The target was a DUF2325 domain-containing protein from Lentilactobacillus, or possibly one domain of it, and the binder was an antibody Fv. Because all structures and outcomes described here were model predictions, experiments might show different effects on binding.

Target sequence: MTESHTNHSTNGRKNDGKTKLFKPTMDYDLSGKKVLMAGYGDHKAVAEQVVDAHNVDELCLYDEKTRGKGIQTNLNKAIKHADVVLVMLNSISHNTANQAISIAREQKKLVAATNVNSPLAIEQAISRALNHQPIYVPSHHVVE

Starting antibody, numbered sequentially along each chain: VH: EVQLQESGPSLVKPSQTLSLTCSVTGDSITSRFWSWIRKFPGNKLEYMGYISYSGDTYYHPSLKSRISITRDTSKNQYYLQLNSVTTEDTATYYCASNRGRVWGAGTTVTVSS VL: DIVLTQSPATLSVTPGDSVSLSCRASQSIDDALHWYQQKSHESPRLLIKYANRRLSGIPSRFSGSGSGTDFTLSINSVETEDFGMYFCQQVDELPLTFGGGTKLEIK

Predicted structure:
């Protein structure tokens, strides 16, 4: 759930205080799975809600802008720790996205990718990864 | 295993600030949403709010003027502050993971003169 | 705020009976309903999330059903450890709200 921007930044006169929460539309379960979110920017709250709703065991974050925080982990180590690599294409450079996908495939990890930041798109991307389906990107960002 | 433990005073006087600590072990407080929930006498449960792994907060609208949820990542703890308490704030206070899978044991706080 | 009405307030049964607990929402919440158990002097325990999704480790005698406004928690062949309070919680919109509870007690 991402609500902080509306509540803190608005000069508007209306604040209804009600916020819809993400409801899972699929019945998969991420228990026992570790998910790495590669790129998160302003959309980490959305991804958090989706994987949390599917009972993820651990959510790890990789942000190419936080290289100092990655002293103990880098992309290779982060992916090695994960079961599913979720690539947020609008929050990470093409070069880093391609590296993440390549490394994840070499390490035989599940890969989910999306350039649509909606909760449903993220949920569906993870579903495709869990079902070993090809990565699909609706805006023609084909990742090899 | 993730474990949560509440700590703080059991008795607070009206108009004072109630301060509670939730100590988290077995998980980093930056990896999940963490919440505070209270149970009034009579078995009425109220969701008070959360703090996300990134530090963003949500507060129940009825408490928004009086509540603060904060954290200290170096101590792996998160906190509840409730200002200007009245006897109506007497309750058992729980910290919990936002999905409700893990709850602390609860700490009973009485607001009384 | 979304009001959840639980019925009955108290349900007295003998171990081995099968029972159903009701939770009704004041507006449609799709499947966004969780069920908790709370025994005396314990914290709540999540049993069912999103109407019918039993958590790992919860006995199969517990099941959930319903969508929209009417929800049911079923316990097939109640065991002695099942007695206690049961709460529903809606997770469709903030602020999250709980039902008033159903006490399951031994007859």
């Amino acid at each position: 759930m991402t609500e902080s921007h509306t509540n803190h930044s608005t000069n508007g006169r209306k604040n209804d205080g009600k916020t819809k929460l993400f409801k899972p539309t699929m019945d998969y379960d991420l228990s026992g799975k570790k998910v790495l979110m590669a790129g998160y920017g302003d959309h980490k709250a959305v991804a958090e809600q989706v994987v949390d709703a599917h009972n993820v065991d651990e959510l790890c974050l990789y942000d190419e802008k936080t290289r100092g925080k990655g002293i103990q982990t880098n992309l290779n180590k982060a992916i090695k720790h994960a079961d599913v690599v979720l690539v947020m294409l609008n929050s990470i450079s093409h070069n880093t996205a391609n590296q993440a996908i390549s490394i994840a495939r070499e390490q035989k990890k599940l890969v989910a990718a999306t350039n649509v930041n909606s909760p449903l798109a993220i949920e569906q991307a993870i579903s495709r990864a869990l079902n070993h389906q090809p990565i699909y990107v609706p805006s023609h960002h084909v990742v090899e | 295993e993730v474990q949560l433990q509440e700590s703080g005073p059991s008795l607070v006087k009206p108009s004072q600030t109630l301060s509670l600590t939730c100590s988290v072990t077995g998980d980093s407080i930056t990896s999940r949403f963490w919440s505070w929930i209270r149970k009034f006498p009579g078995n009425k449960l109220e969701y008070m709010g959360y703090i996300s792994y990134s530090g963003d907060t949500y507060y129940h609208p009825s408490l928004k003027s009086r509540i603060s949820i904060t954290r200290d990542t170096s101590k792996n703890q998160y906190y509840l502050q409730l200002n200007s308490v009245t006897t109506e704030d007497t309750a058992t206070y729980y910290c919990a993971s936002n999905r409700g899978r893990v709850w602390g044991a609860g700490t009973t706080v009485t607001v009384s003169s | 705020d979304i009001v959840l009405t639980q019925s009955p307030a108290t349900l007295s049964v003998t171990p081995g009976d099968s029972v159903s607990l009701s939770c009704r929402a004041s507006q449609s919440i799709d499947d966004a309903l969780h069920w908790y158990q709370q025994k005396s002097h314990e914290s709540p325990r999540l049993l069912i999330k999103y109407a019918n999704r039993r958590l790992s480790g919860i006995p199969s005698r517990f099941s959930g059903s319903g969508s929209g406004t009417d929800f049911t928690l079923s316990i097939n062949s109640v065991e002695t450890e099942d007695f206690g309070m049961y709460f529903c919680q809606q997770v469709d919109e903030l602020p999250l709200t709980f039902g008033g509870g159903t006490k399951l007690e031994i007859k």

The target site comprised a loop from D16 to D27, the helical residues K44, E48 and D52 to H54, and a short loop leading into the strand E58 to L61. The light chain lay mainly along the first loop, and the heavy chain faced the largely acidic remainder. Each trial was compared with the parent sequence, the best design up to that point. Antibody residues are marked heavy or light.

## Trial 1: heavy 30, light 31

Heavy T30->S with light D31->W ranked far better, and both mutations entered the parent sequence. In CDR-L1, light D31 had only grazed target K23, whereas the tryptophan packed against it and hydrogen-bonded to the backbone of target P24. Heavy S30, in CDR-H1, added just a marginal contact with target L59. An indole suits the long aliphatic stem of a lysine, making it the likelier contributor, although neither mutation was tested alone.

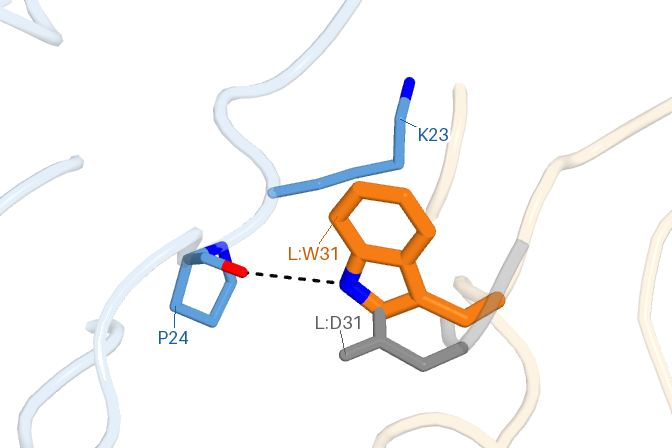
Light D31->W beside target K23 and P24, with the old side chain gray, the new one orange and target residues blue. Dashes in these pictures mark polar contacts in a single prediction; the description keeps to bonds found in a majority of the models.

## Trial 2: heavy 99

Heavy R99->F, in CDR-H3, ranked better and was carried forward. The arginine had packed against target D52 and A53, holding D52 through a salt bridge and a backbone hydrogen bond. Phenylalanine instead met target L21, while heavy N98 gained packing and a hydrogen bond with D52. The benefit may have come from adding a nonpolar contact while a neighbor satisfied the aspartate.

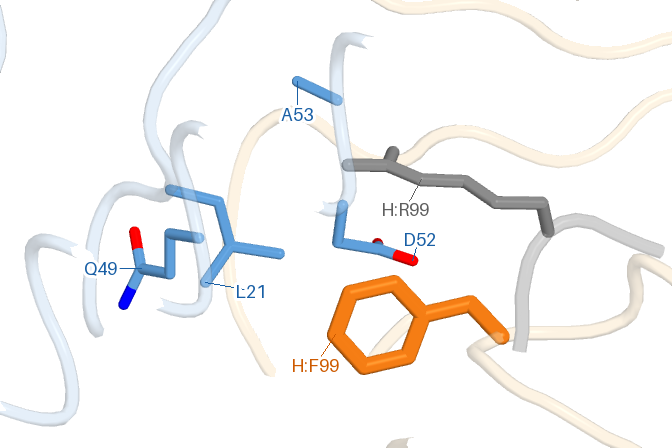
Heavy R99->F with target L21, Q49, D52 and A53.

## Trial 3: light 53 and 94

Combining light R53->I and light L94->Y produced a design that ranked far worse, and it was discarded. In CDR-L2, isoleucine lost the arginine's salt bridge to target D27, hydrogen bond to the M26 backbone and packing on P24. In CDR-L3, tyrosine kept the backbone bond to target T19 and contact with L21, but no longer packed against T19. The pose also shifted. Losing the arginine was the more plausible cause.

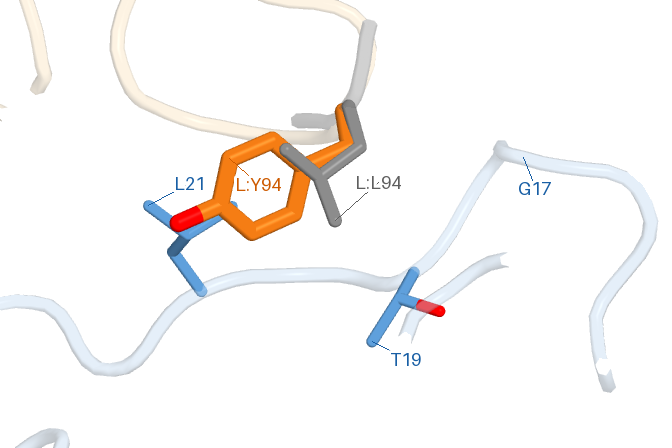
Light L94->Y with target G17, T19 and L21.

## Trial 4: heavy 58, light 91

With heavy Y58->L and light V91->Y, the ranking stayed about level, and the parent sequence was retained. Neither residue at heavy 58, in CDR-H2, contacted the target consistently. Light Y91, in CDR-L3, packed against target L21 more fully than valine had, but heavy F99 lost that contact, so one ring may simply have replaced another.

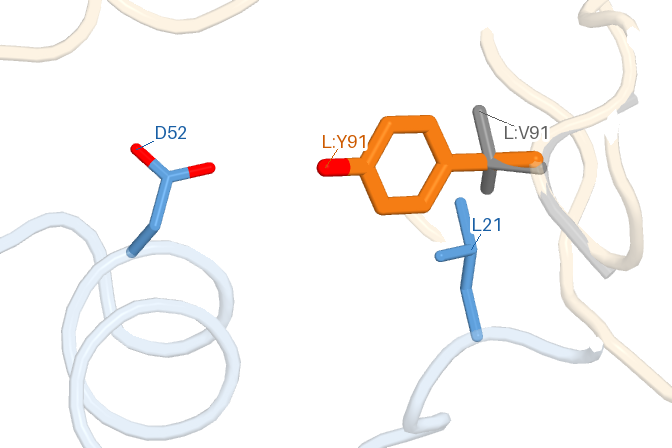
Light V91->Y with target L21 and D52.

## Trial 5: light 30

Light D30->R ranked far worse and was rejected. This CDR-L1 aspartate had formed a salt bridge with target K23. Arginine still packed against the lysine but brought a positive charge beside it, probably turning attraction into repulsion. The salt bridge between heavy D56 and target K44 also disappeared.

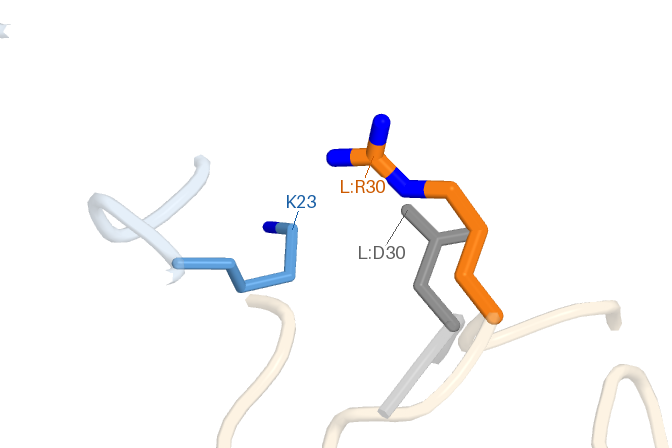
Light D30->R beside target K23.

## Trial 6: heavy 98, light 94

The pair heavy N98->F and light L94->D ranked far worse and was dropped. Phenylalanine could not supply the asparagine's hydrogen bond to target D52 and made no stable contact. Light D94 preserved the backbone bond to target T19 but gave up packing against T19 and L21, and the pose moved. Either mismatch in polarity could have been responsible.

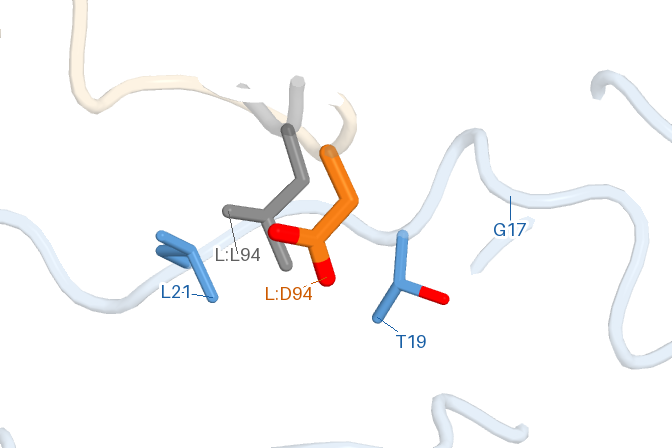
Light L94->D with target G17, T19 and L21.

## Trial 7: heavy 53 and 98

Heavy Y53->E together with heavy N98->G ranked worse, leaving the parent sequence unchanged. The CDR-H2 tyrosine had packed against target E48 and L59; glutamate lost L59 and placed its negative charge near E48. Glycine removed the hydrogen bond to target D52. Both mutations seemed poorly matched to this acidic helix, but their effects could not be separated.

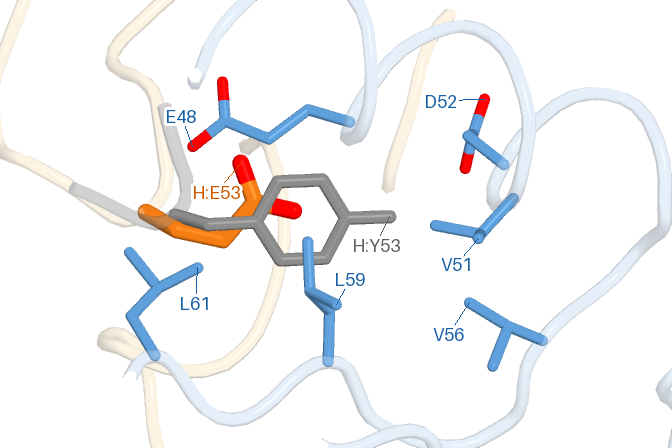
Heavy Y53->E with target E48, V51, D52, V56, L59 and L61.

## Trial 8: heavy 56

Heavy D56->G, in CDR-H2, ranked about the same and was not adopted. The salt bridge with target K44 gave way to a faint contact with target E3. That bridge was apparently dispensable, perhaps because water competes well for exposed charges, so its loss was unlikely to explain trial 5.

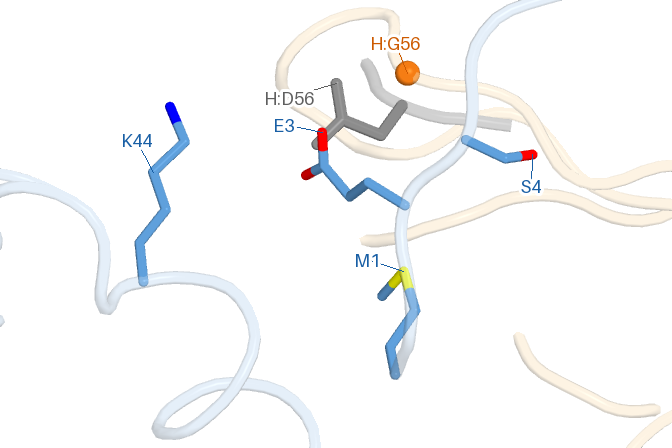
Heavy D56->G with target M1, E3, S4 and K44.

## Trial 9: light 32

The design carrying light A32->H ranked far worse and was set aside. The CDR-L1 alanine had packed against target K23. With histidine, the complex could not be placed reliably, so no new contacts could be interpreted. The ring may have been too large for the space beside the lysine.

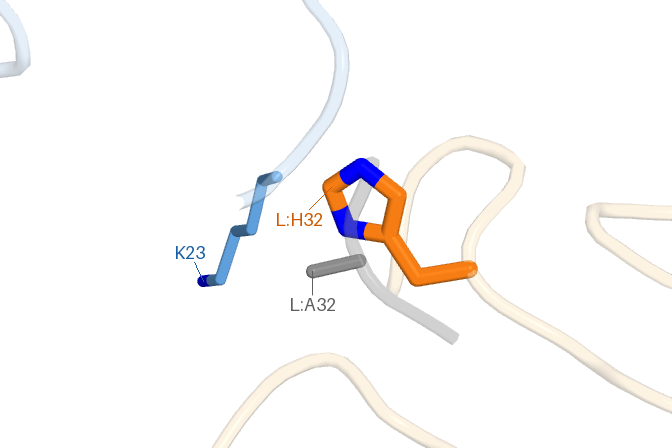
Light A32->H beside target K23.

## Trial 10: heavy 27, light 94

Heavy D27->G with light L94->Y ranked better, and the pair joined the parent sequence. Glycine removed a CDR-H1 negative charge that had sat near target E58. Light Y94 packed against target L21 but lost the leucine's contacts with T19, and heavy R101 lost a salt bridge to target D57. Relief of repulsion was a plausible, though unisolated, explanation. The tyrosine was at least tolerated here, strengthening the case against light R53->I in trial 3.

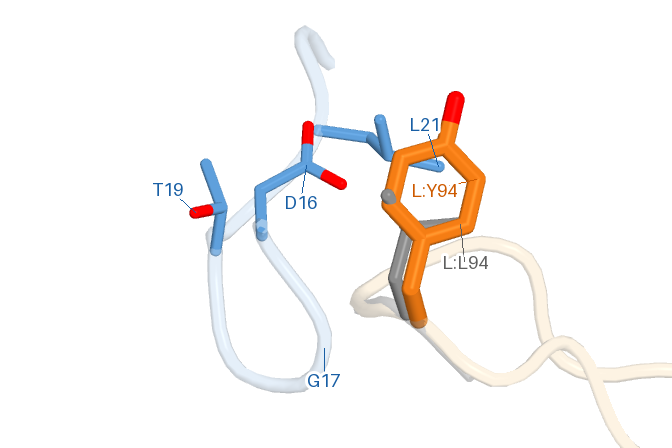
Light L94->Y with target D16, G17, T19 and L21.

## Trial 11: heavy 27 and 31

Heavy G27->D and heavy S31->G, both in CDR-H1, ranked worse together and were not kept. The restored aspartate lay at the edge of target D57. Heavy S31 had packed against target E58 and shared a backbone hydrogen bond with L59, whereas glycine only brushed this region. Added flexibility, renewed negative charge or both may have loosened the pairing with the strand.

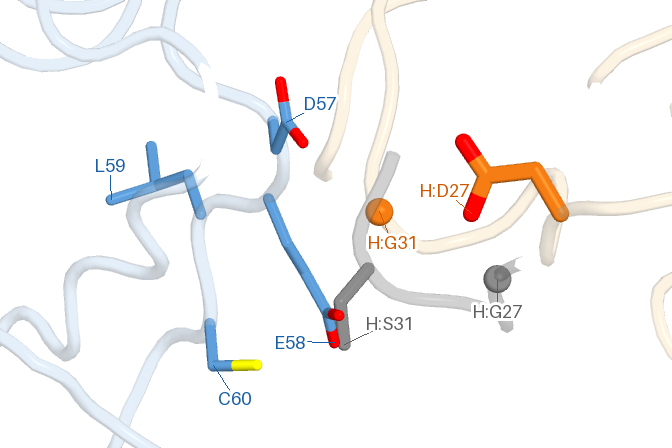
Heavy S31->G and heavy G27->D with target D57, E58, L59 and C60.

## Trial 12: heavy 53 and 101

Pairing heavy Y53->E with heavy R101->Y gave a design that ranked far worse and was rejected. In the current parent sequence, heavy Y53 packed against target E48, D52, V56 and L59 and hydrogen-bonded to D52. Glutamate retained only E48, a like charge. In CDR-H3, heavy Y101 still packed against target N55 but exchanged the arginine's bonds to the N55 and V56 backbone for one to the A53 backbone. Both losses may have contributed.

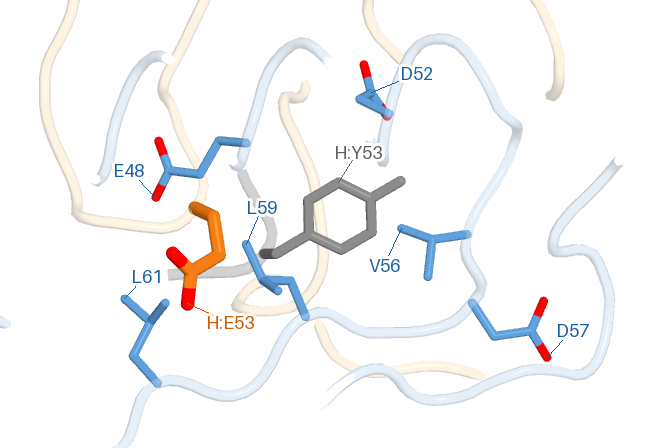
Heavy Y53->E with target E48, D52, V56, D57, L59 and L61.

## Trial 13: heavy 99, light 94

Heavy F99->R with light Y94->L ranked worse, so the parent sequence stood. Phenylalanine had by now been only lightly touching target D52; arginine restored the salt bridge, and leucine recovered its contacts with target T19. However, the pose shifted, heavy N98 lost its bond to D52, and heavy R101 lost its backbone bonds. As in trial 2, arginine at heavy 99 appeared to come at the expense of neighboring interactions.

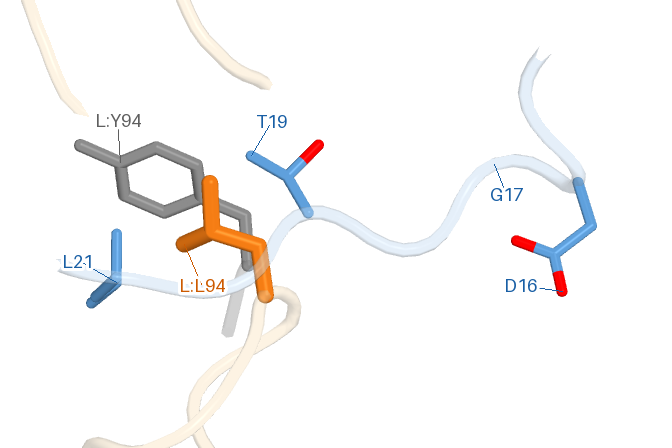
Light Y94->L with target D16, G17, T19 and L21.

## Trial 14: heavy 53

On its own, heavy Y53->E ranked worse and was discarded. The tyrosine's broad contact with the target helix and strand was replaced by packing against target K44 in a shifted pose. Hydrogen bonds from heavy S31 to target L59 and heavy N98 to target D52 were also lost, suggesting that the ring helped seat the heavy chain. The steeper fall in trial 12 thus implicated heavy R101->Y as well.

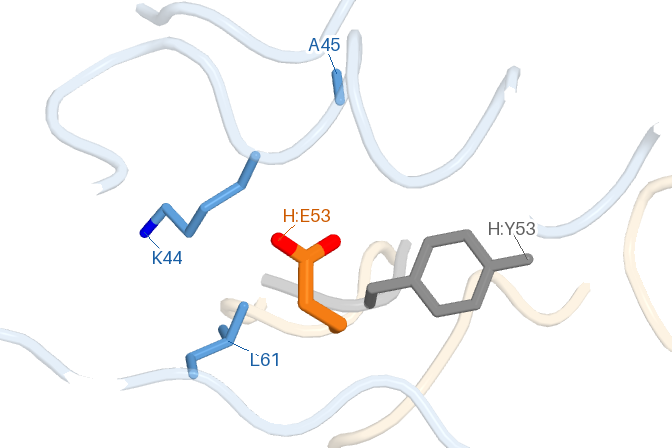
Heavy Y53->E with target K44, A45 and L61, the old binder superimposed on the new pose.

## Trial 15: light 30

Light D30->R, applied to the updated parent sequence, ranked far worse and was again rejected. The aspartate had still been paired with target K23, but with arginine no dependable pose emerged. The result was consistent with the repulsion inferred in trial 5.

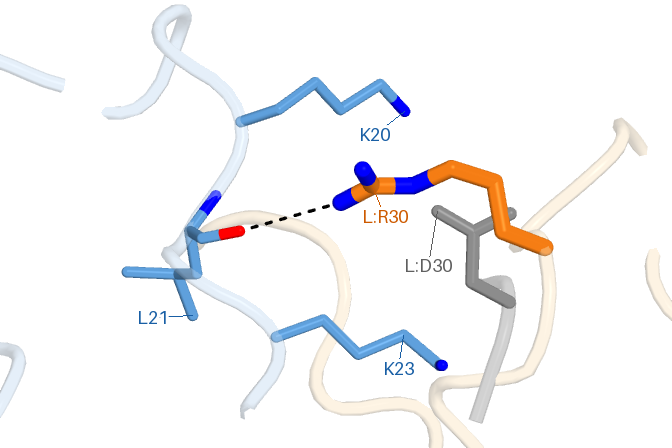
Light D30->R with target K20, L21 and K23.

## Trial 16: light 53

Light R53->Q ranked worse and was not retained. Glutamine scarcely reached target D27 and lost the arginine's contacts with P24 and the M26 backbone. Since isoleucine had also failed to preserve these interactions, the position probably needed both length and positive charge.

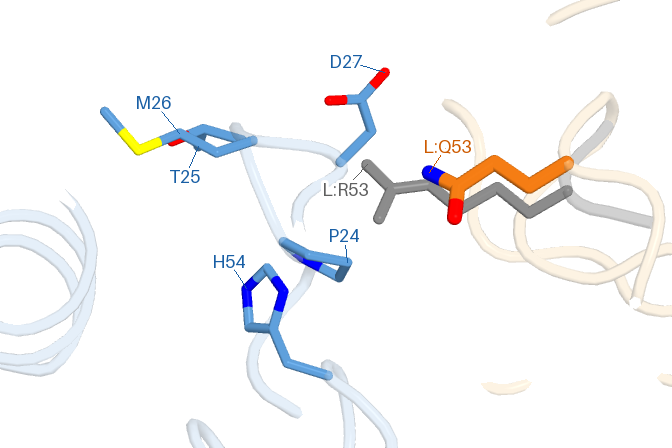
Light R53->Q with target P24, T25, M26, D27 and H54.

## What the predictions favored

The best design came from trial 10 and ranked far better than the start, with a confidently predicted interface. It carried heavy D27->G, T30->S and R99->F, and light D31->W and L94->Y.

Final antibody: VH: EVQLQESGPSLVKPSQTLSLTCSVTGGSISSRFWSWIRKFPGNKLEYMGYISYSGDTYYHPSLKSRISITRDTSKNQYYLQLNSVTTEDTATYYCASNFGRVWGAGTTVTVSS VL: DIVLTQSPATLSVTPGDSVSLSCRASQSIDWALHWYQQKSHESPRLLIKYANRRLSGIPSRFSGSGSGTDFTLSINSVETEDFGMYFCQQVDEYPLTFGGGTKLEIK

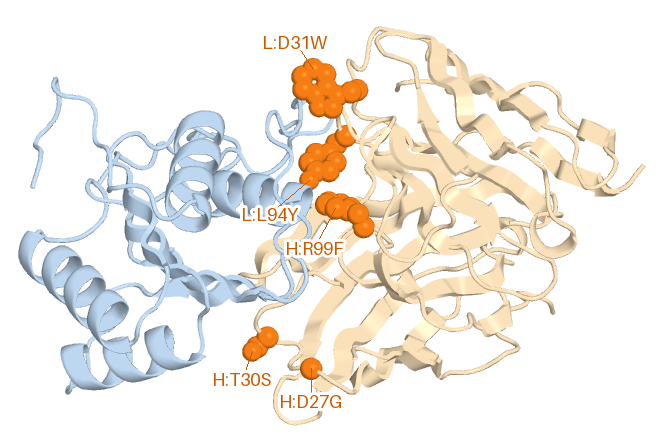
The final complex, with the target pale blue, the binder pale orange and side chains differing from the start shown as orange spheres.

Along the target's first loop, the predictions favored enclosing K23 with an acid at light 30, a small residue at light 32 and, probably, tryptophan at light 31. They also favored arginine at light 53 for target D27, and a large, uncharged side chain at light 94 against target L21. Light D92 and E93 complemented target K20, but were never varied.

Across the acidic helix and strand, they favored tyrosine at heavy 53 and phenylalanine over arginine at heavy 99. Paired mutations gave more tentative support to heavy N98 as a donor to target D52, and to heavy S31 and R101 as partners for the target backbone. The salt bridge to target K44 appeared optional. The features to avoid were positive charge at light 30, bulk at light 32, loss of the arginine at light 53, and acidic side chains near target E48 or, less certainly, E58.